Mutations in a minibinder against DNA recombination-mediator protein A

A glutamate on a strand of the target was the landmark of this site, with a tyrosine-bearing helix nearby. The target was DNA recombination-mediator protein A from Actinomycetes, possibly a single domain of it. All structures and effects on binding described here came from computer modelling, not from experiment.

Target sequence: MLKIGVTGHRLLTEKIAAYADQWITGFLSGRDTDIIGMTSLADGADQLFARAVLQRGGTLQAVIPARDYAGTIIDRASYYDLIAAATTVTELDYDHALPTAYMAAGKYIVDNSDVVVAIWDGNPGRGPGGTADAVAYARQVGRQVHVCWPPGVARPTYPR

Starting binder sequence: MRRKREMQTWTKPQLKAAVEEALDEYLAMEEAGASPEEIQDFKDDLSAVELAGLEFAIERHRAQ

A model of the two together, with the target as the first chain:
Amino acid sequence: MLKIGVTGHRLLTEKIAAYADQWITGFLSGRDTDIIGMTSLADGADQLFARAVLQRGGTLQAVIPARDYAGTIIDRASYYDLIAAATTVTELDYDHALPTAYMAAGKYIVDNSDVVVAIWDGNPGRGPGGTADAVAYARQVGRQVHVCWPPGVARPTYPR
Amino acid sequence: MRRKREMQTWTKPQLKAAVEEALDEYLAMEEAGASPEEIQDFKDDLSAVELAGLEFAIERHRAQ
């Protein structure tokens, strides 16, 4: 049994998402054991990873950072479907989906995983509690981090 | 504060049962003519994942 924590960017272009889907599928097929995916089910990287885990016959453990977290999710139908598919759902003790809650969720996922997958352009974060912070923590505590990003592709910016 | 502020873990059957129970209570409150304030107080007493599940279940129910 291998428990894989995921972190990654929420905004993925179609090209980046296709690359990540192929990469994750290959990463998971190389494993000869049962897979547990641990994720907060955010848009983008989290939901992409979660679906790949289920497609491969693995299971999900969801980690919900805060009480109002669902309000930050764009694809809520997918979010609710994935929660319903998860074998466990852990709610952290925070009222608001702010950096402190995101940091706590990232730490929880890393602390409870054997390895970490990061859908991450390799750059410093744009604020506390993001992908860069989760990766830094994972490395600090000795978890192997597998970084997935198409070479030479810039991270998209949010529309204005 | 009315809500438990500790970390909590739900199993799949526990969450499904909790959401079904919350939907039944919500529908009973509506049929009984509960005020918007009473309904909001009920929702405020739910965990985040129960509330999310309830809101999704309400939308599905209304689409029938």

The 64-residue binder paired a short strand with the target strand bearing that glutamate, Glu91, and laid its third helix against the target's Tyr80. Each variant was built on the running best and compared with it.

The first variant had phenylalanine in place of Gln8, a binder strand residue whose backbone hydrogen-bonded to that of the target's Glu91. The mutation was predicted to boost binding and entered the running best. The backbone bond persisted, while the binder's Trp10, Leu15 and Val49 gained contacts with the target's Glu91, Val89 and Ile64, respectively, suggesting an indirect benefit.

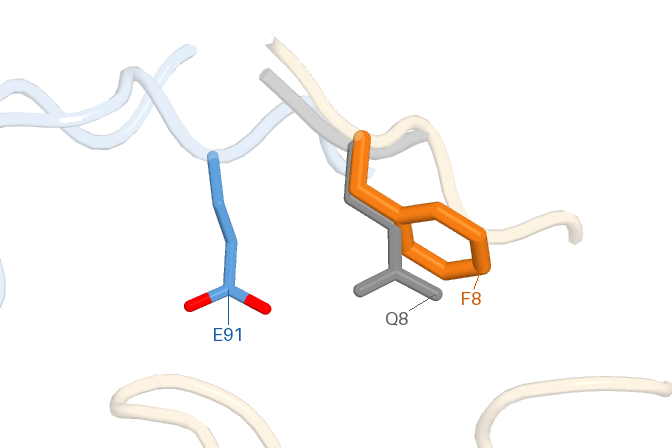
Phenylalanine in place of Gln8 beside Glu91, with the old side chain gray, the new one orange and target residues blue. Dashes in these pictures mark polar contacts in a single prediction; a bond that most other predictions lack is treated as absent in the text.

In the preceding binder loop, Met7 rested against the target's Thr90, Leu92 and Tyr108. With leucine in place of Met7, the design was less likely to bind, by the model. Leucine no longer reached Leu92, perhaps because its branched shape fitted this surface poorly.

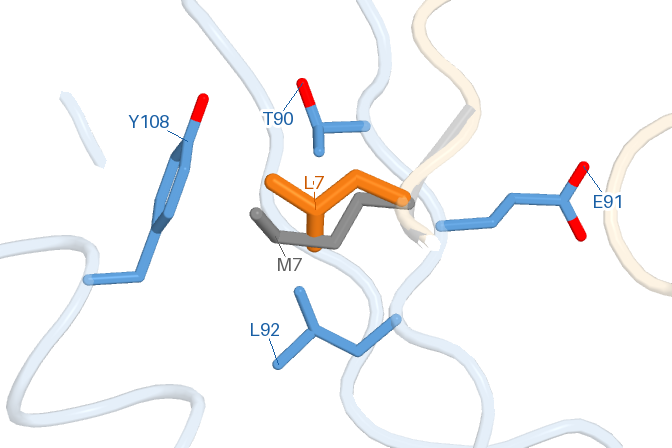
Leucine in place of Met7, with target Thr90, Leu92 and Tyr108.

Isoleucine in place of Thr9 altered a binder strand residue that touched the target's Thr88 and Thr90 and hydrogen-bonded to the latter. This was computed to be unfavorable. Isoleucine still touched both threonines but lacked a hydroxyl, so the lost hydrogen bond was the likely cost.

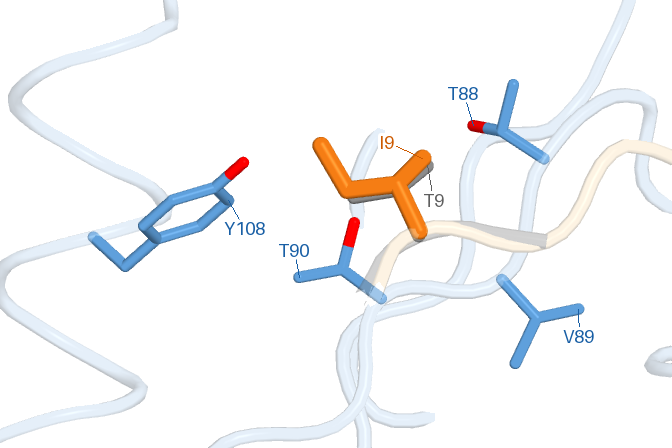
Isoleucine in place of Thr9, near target Thr88 and Thr90.

Another variant combined arginine in place of Met7 with proline in place of Phe8, at the binder's contacts with the target's Thr90, Leu92, Tyr108 and Glu91. The pair was predicted to be severely damaging, and no reliable bound arrangement emerged. Proline has no backbone NH for strand pairing, a plausible cause, though neither mutation was tested alone.

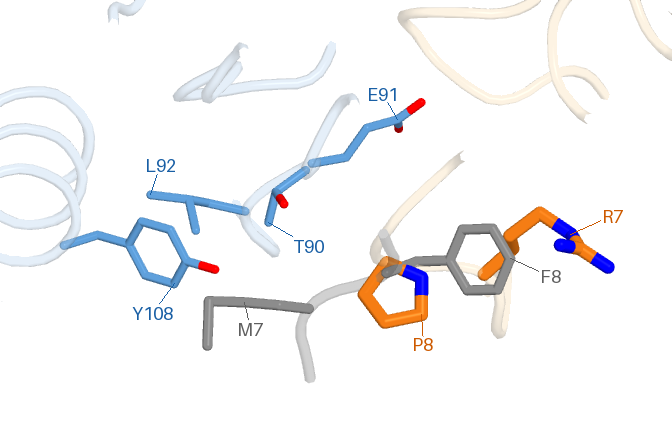
Arginine in place of Met7 and proline in place of Phe8, with target Glu91, Leu92 and Tyr108.

The binder's Trp10 paired through its backbone with the target's Val89, and also touched and hydrogen-bonded to Glu91. Phenylalanine in place of Trp10 was predicted to diminish binding. Only the backbone pairing survived, and the binder's Leu15 and Ser47 also lost their target contacts. The smaller ring apparently offered nothing in return.

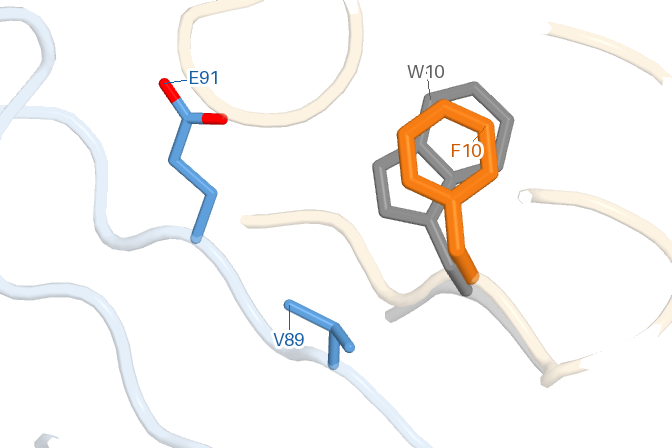
Phenylalanine in place of Trp10, beside target Val89 and Glu91.

Arginine in place of Trp10 came next, together with phenylalanine in place of Leu15 in the binder's first helix. Both old residues contacted the target's Val89. By the model, this variant was far less likely to bind, and its position on the target was uncertain. Charge or crowding near the nonpolar valine could have been responsible.

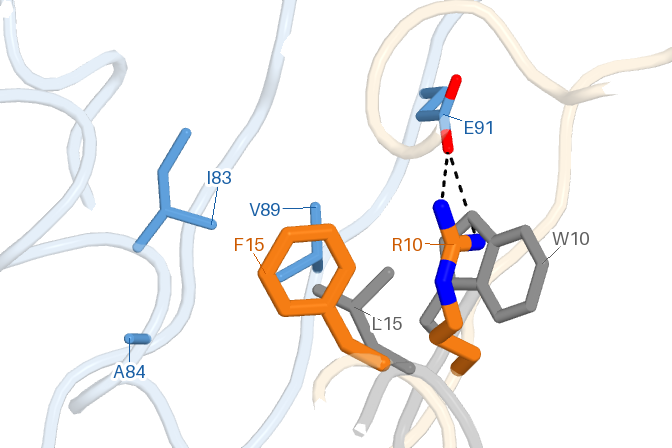
Arginine in place of Trp10 and phenylalanine in place of Leu15, near target Val89 and Glu91.

On the binder's third helix, leucine in place of Glu55 replaced a residue that only grazed the target's Tyr80. The mutation was predicted to be tolerated, with no real gain, and was not kept. Leucine made no lasting target contact, consistent with a peripheral position.

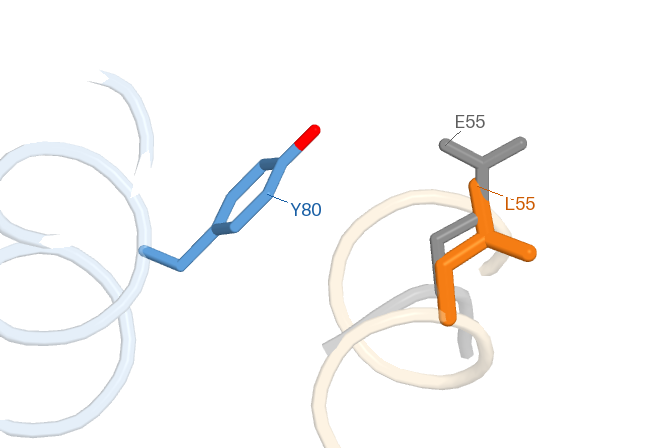
Leucine in place of Glu55, with target Tyr80.

Val49, in the same binder helix, nestled against the target's Ile64, Val89 and Glu91, and its backbone hydrogen-bonded to Glu91. Arginine in place of Val49 was computed to be strongly unfavorable. The model could not place the binder with confidence, probably because a long, charged side chain did not fit this close, partly nonpolar spot.

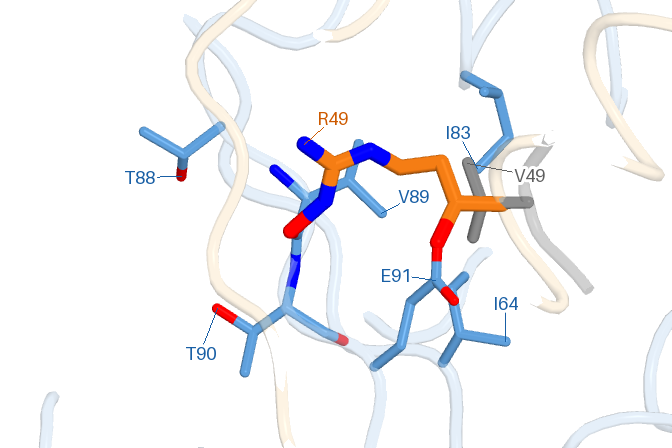
Arginine in place of Val49, among target Ile64, Val89 and Glu91.

Isoleucine in place of Trp10 revisited the binder strand position that contacted the target's Val89 and Glu91. It was predicted to be advantageous and joined the running best. Isoleucine kept the backbone pairing and added side-chain contact with Val89. It gave up the Glu91 contacts, and the binder's Thr9, Leu15 and Ser47 each lost a contact too. Phenylalanine had suffered similar losses, so the difference may have lain in isoleucine's fit against the valine and its preference for strands.

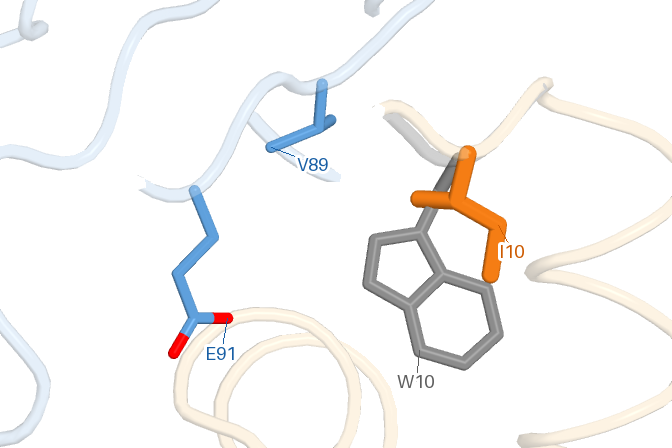
Isoleucine in place of Trp10, beside target Val89 and Glu91.

The binder's Glu55 now lay against the target's Tyr80. Tyrosine in place of Glu55 was predicted to diminish binding. The new ring also touched Tyr80, and the binder's Thr9 regained contact with the target's Thr90, so the contacts did not explain the decline.

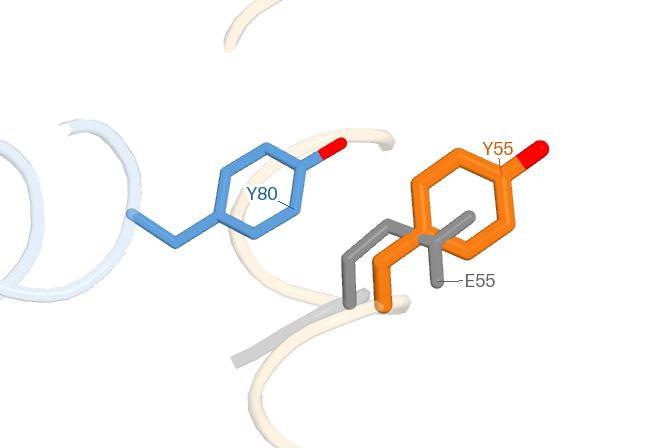
Tyrosine in place of Glu55, with target Tyr80.

One variant carried glutamate in place of Ala52 and methionine in place of Phe56, both on the binder's third helix. The alanine had touched the target's Tyr80 and Ile83, and the phenylalanine Tyr80, Asp81 and Ala84. Together the mutations were computed to be unfavorable. Each new residue reached only Tyr80, suggesting poorer coverage of the target helix, but their effects could not be separated.

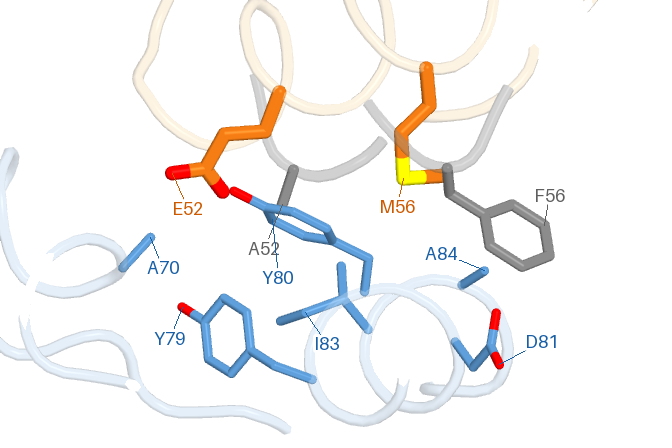
Glutamate in place of Ala52 and methionine in place of Phe56, facing target Tyr80, Asp81, Ile83 and Ala84.

Leucine in place of Ala52 changed only the binder residue facing the target's Tyr80 and Ile83. The design became more likely to bind, by the model, and was the new running best. Leucine traded Ile83 for Tyr79 while keeping Tyr80, and its larger nonpolar surface probably suited the two rings. The binder's Ser47 and Val49 also picked up contacts with the target's Glu91, and Phe56 with Arg76.

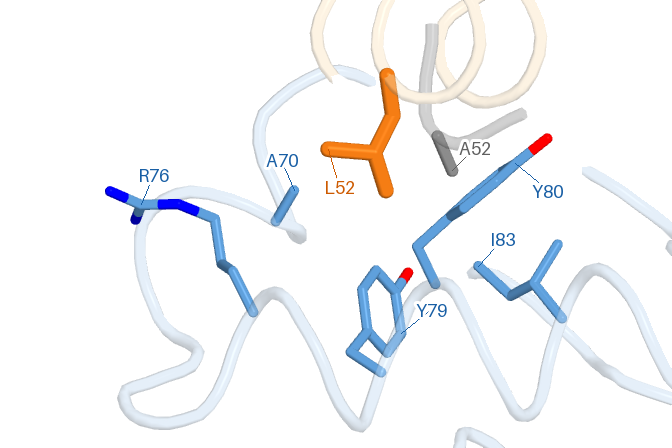
Leucine in place of Ala52, with target Tyr79, Tyr80 and Ile83.

Lys12, in the binder's first helix, lay along the target's Ala85, Ala86 and Thr87, sharing a backbone hydrogen bond with Thr87. Leucine in place of Lys12 was predicted to diminish binding sharply. The backbone bond remained, but the side chain touched only Ala84. Lysine's reach, and perhaps its charge near the end of the target helix, seemed to matter.

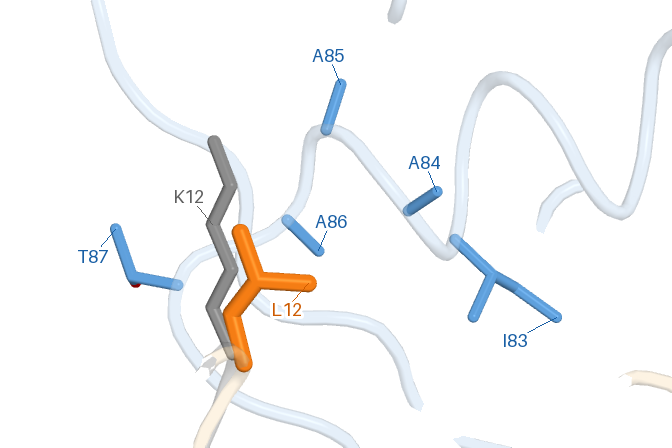
Leucine in place of Lys12, near target Ala84, Ala85, Ala86 and Thr87.

Asparagine in place of Met7 was paired with lysine in place of Phe8. The binder's methionine had touched the target's Thr90, Leu92 and Tyr108, while its phenylalanine leaned on Glu91 and paired with its backbone. The combination was computed to be favorable and was carried forward. Asparagine kept only Leu92 but added a hydrogen bond to the target's Asp93 backbone. Lysine preserved the strand pairing, though the binder's Ile10 lost its side-chain contact with Val89. The new bond or positive charge near acidic residues may have helped, but neither mutation could be credited alone.

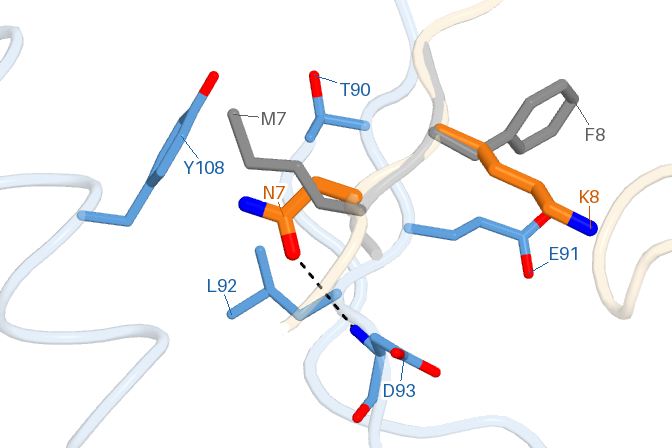
Asparagine in place of Met7 and lysine in place of Phe8, with target Glu91, Leu92 and Asp93.

Glutamate in place of Ala48 changed a residue of the binder's third helix that touched the target's Arg67 and hydrogen-bonded through its backbone to Glu91. This was predicted to be damaging. Glutamate touched Arg67 without forming a salt bridge, the Glu91 bond vanished, and the binder's Leu46, Ser47 and Val49 each lost a contact. Added bulk or repulsion from Glu91 may have shifted the helix.

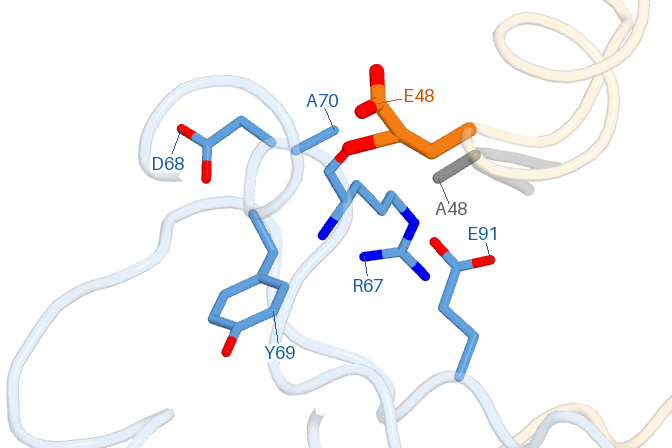
Glutamate in place of Ala48, with target Arg67 and Glu91.

In the binder's opening loop, Glu6 hydrogen-bonded through its backbone to the target's Asp93. Arginine in place of Glu6 was computed to be roughly neutral and was not adopted. That bond, which needed no particular side chain, persisted, while the binder's Arg5 lost a contact with Asp93.

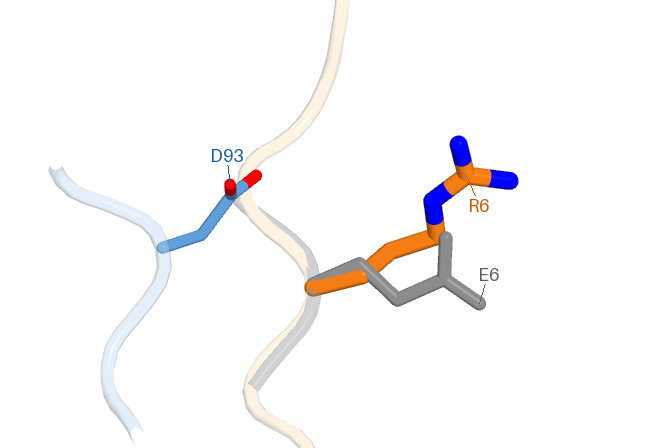
Arginine in place of Glu6, beside target Asp93.

The best design overall carried asparagine in place of Met7, lysine in place of Gln8, isoleucine in place of Trp10 and leucine in place of Ala52. By the model, it was far more likely to bind than the starting design, with a confidently predicted interface.

Final binder sequence: MRRKRENKTITKPQLKAAVEEALDEYLAMEEAGASPEEIQDFKDDLSAVELLGLEFAIERHRAQ

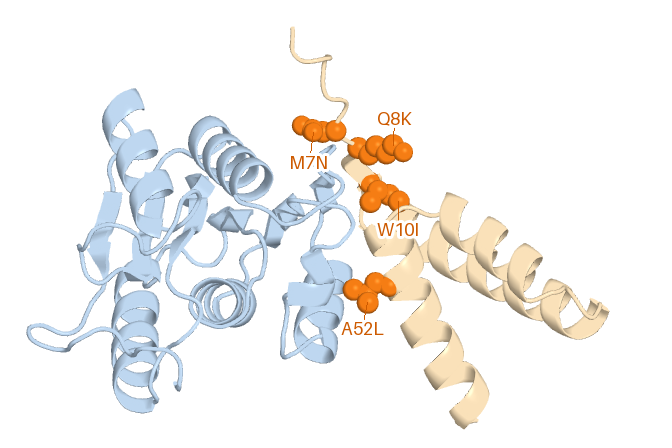
The final complex, with the target pale blue, the binder pale orange and side chains that differ from the start as orange spheres.

The predictions favored a binder strand paired with the target's Val89 and Glu91, with a hydroxyl at binder position 9 for Thr90, isoleucine at 10, and asparagine and lysine together at 7 and 8. They favored lysine at 12 along the target's Ala85 to Thr87. On the binder's third helix, they favored small residues at 48 and 49 near the target's Glu91, and leucine at 52 with phenylalanine at 56 against Tyr80. Binder positions 6 and 55 offered no gain, although Glu55 ultimately formed a salt bridge with the target's Arg76. The choices to avoid, by the model, were larger charged residues at 48 or 49, leucine at 7 or 12, isoleucine at 9, phenylalanine at 10, tyrosine at 55, and probably proline within the strand.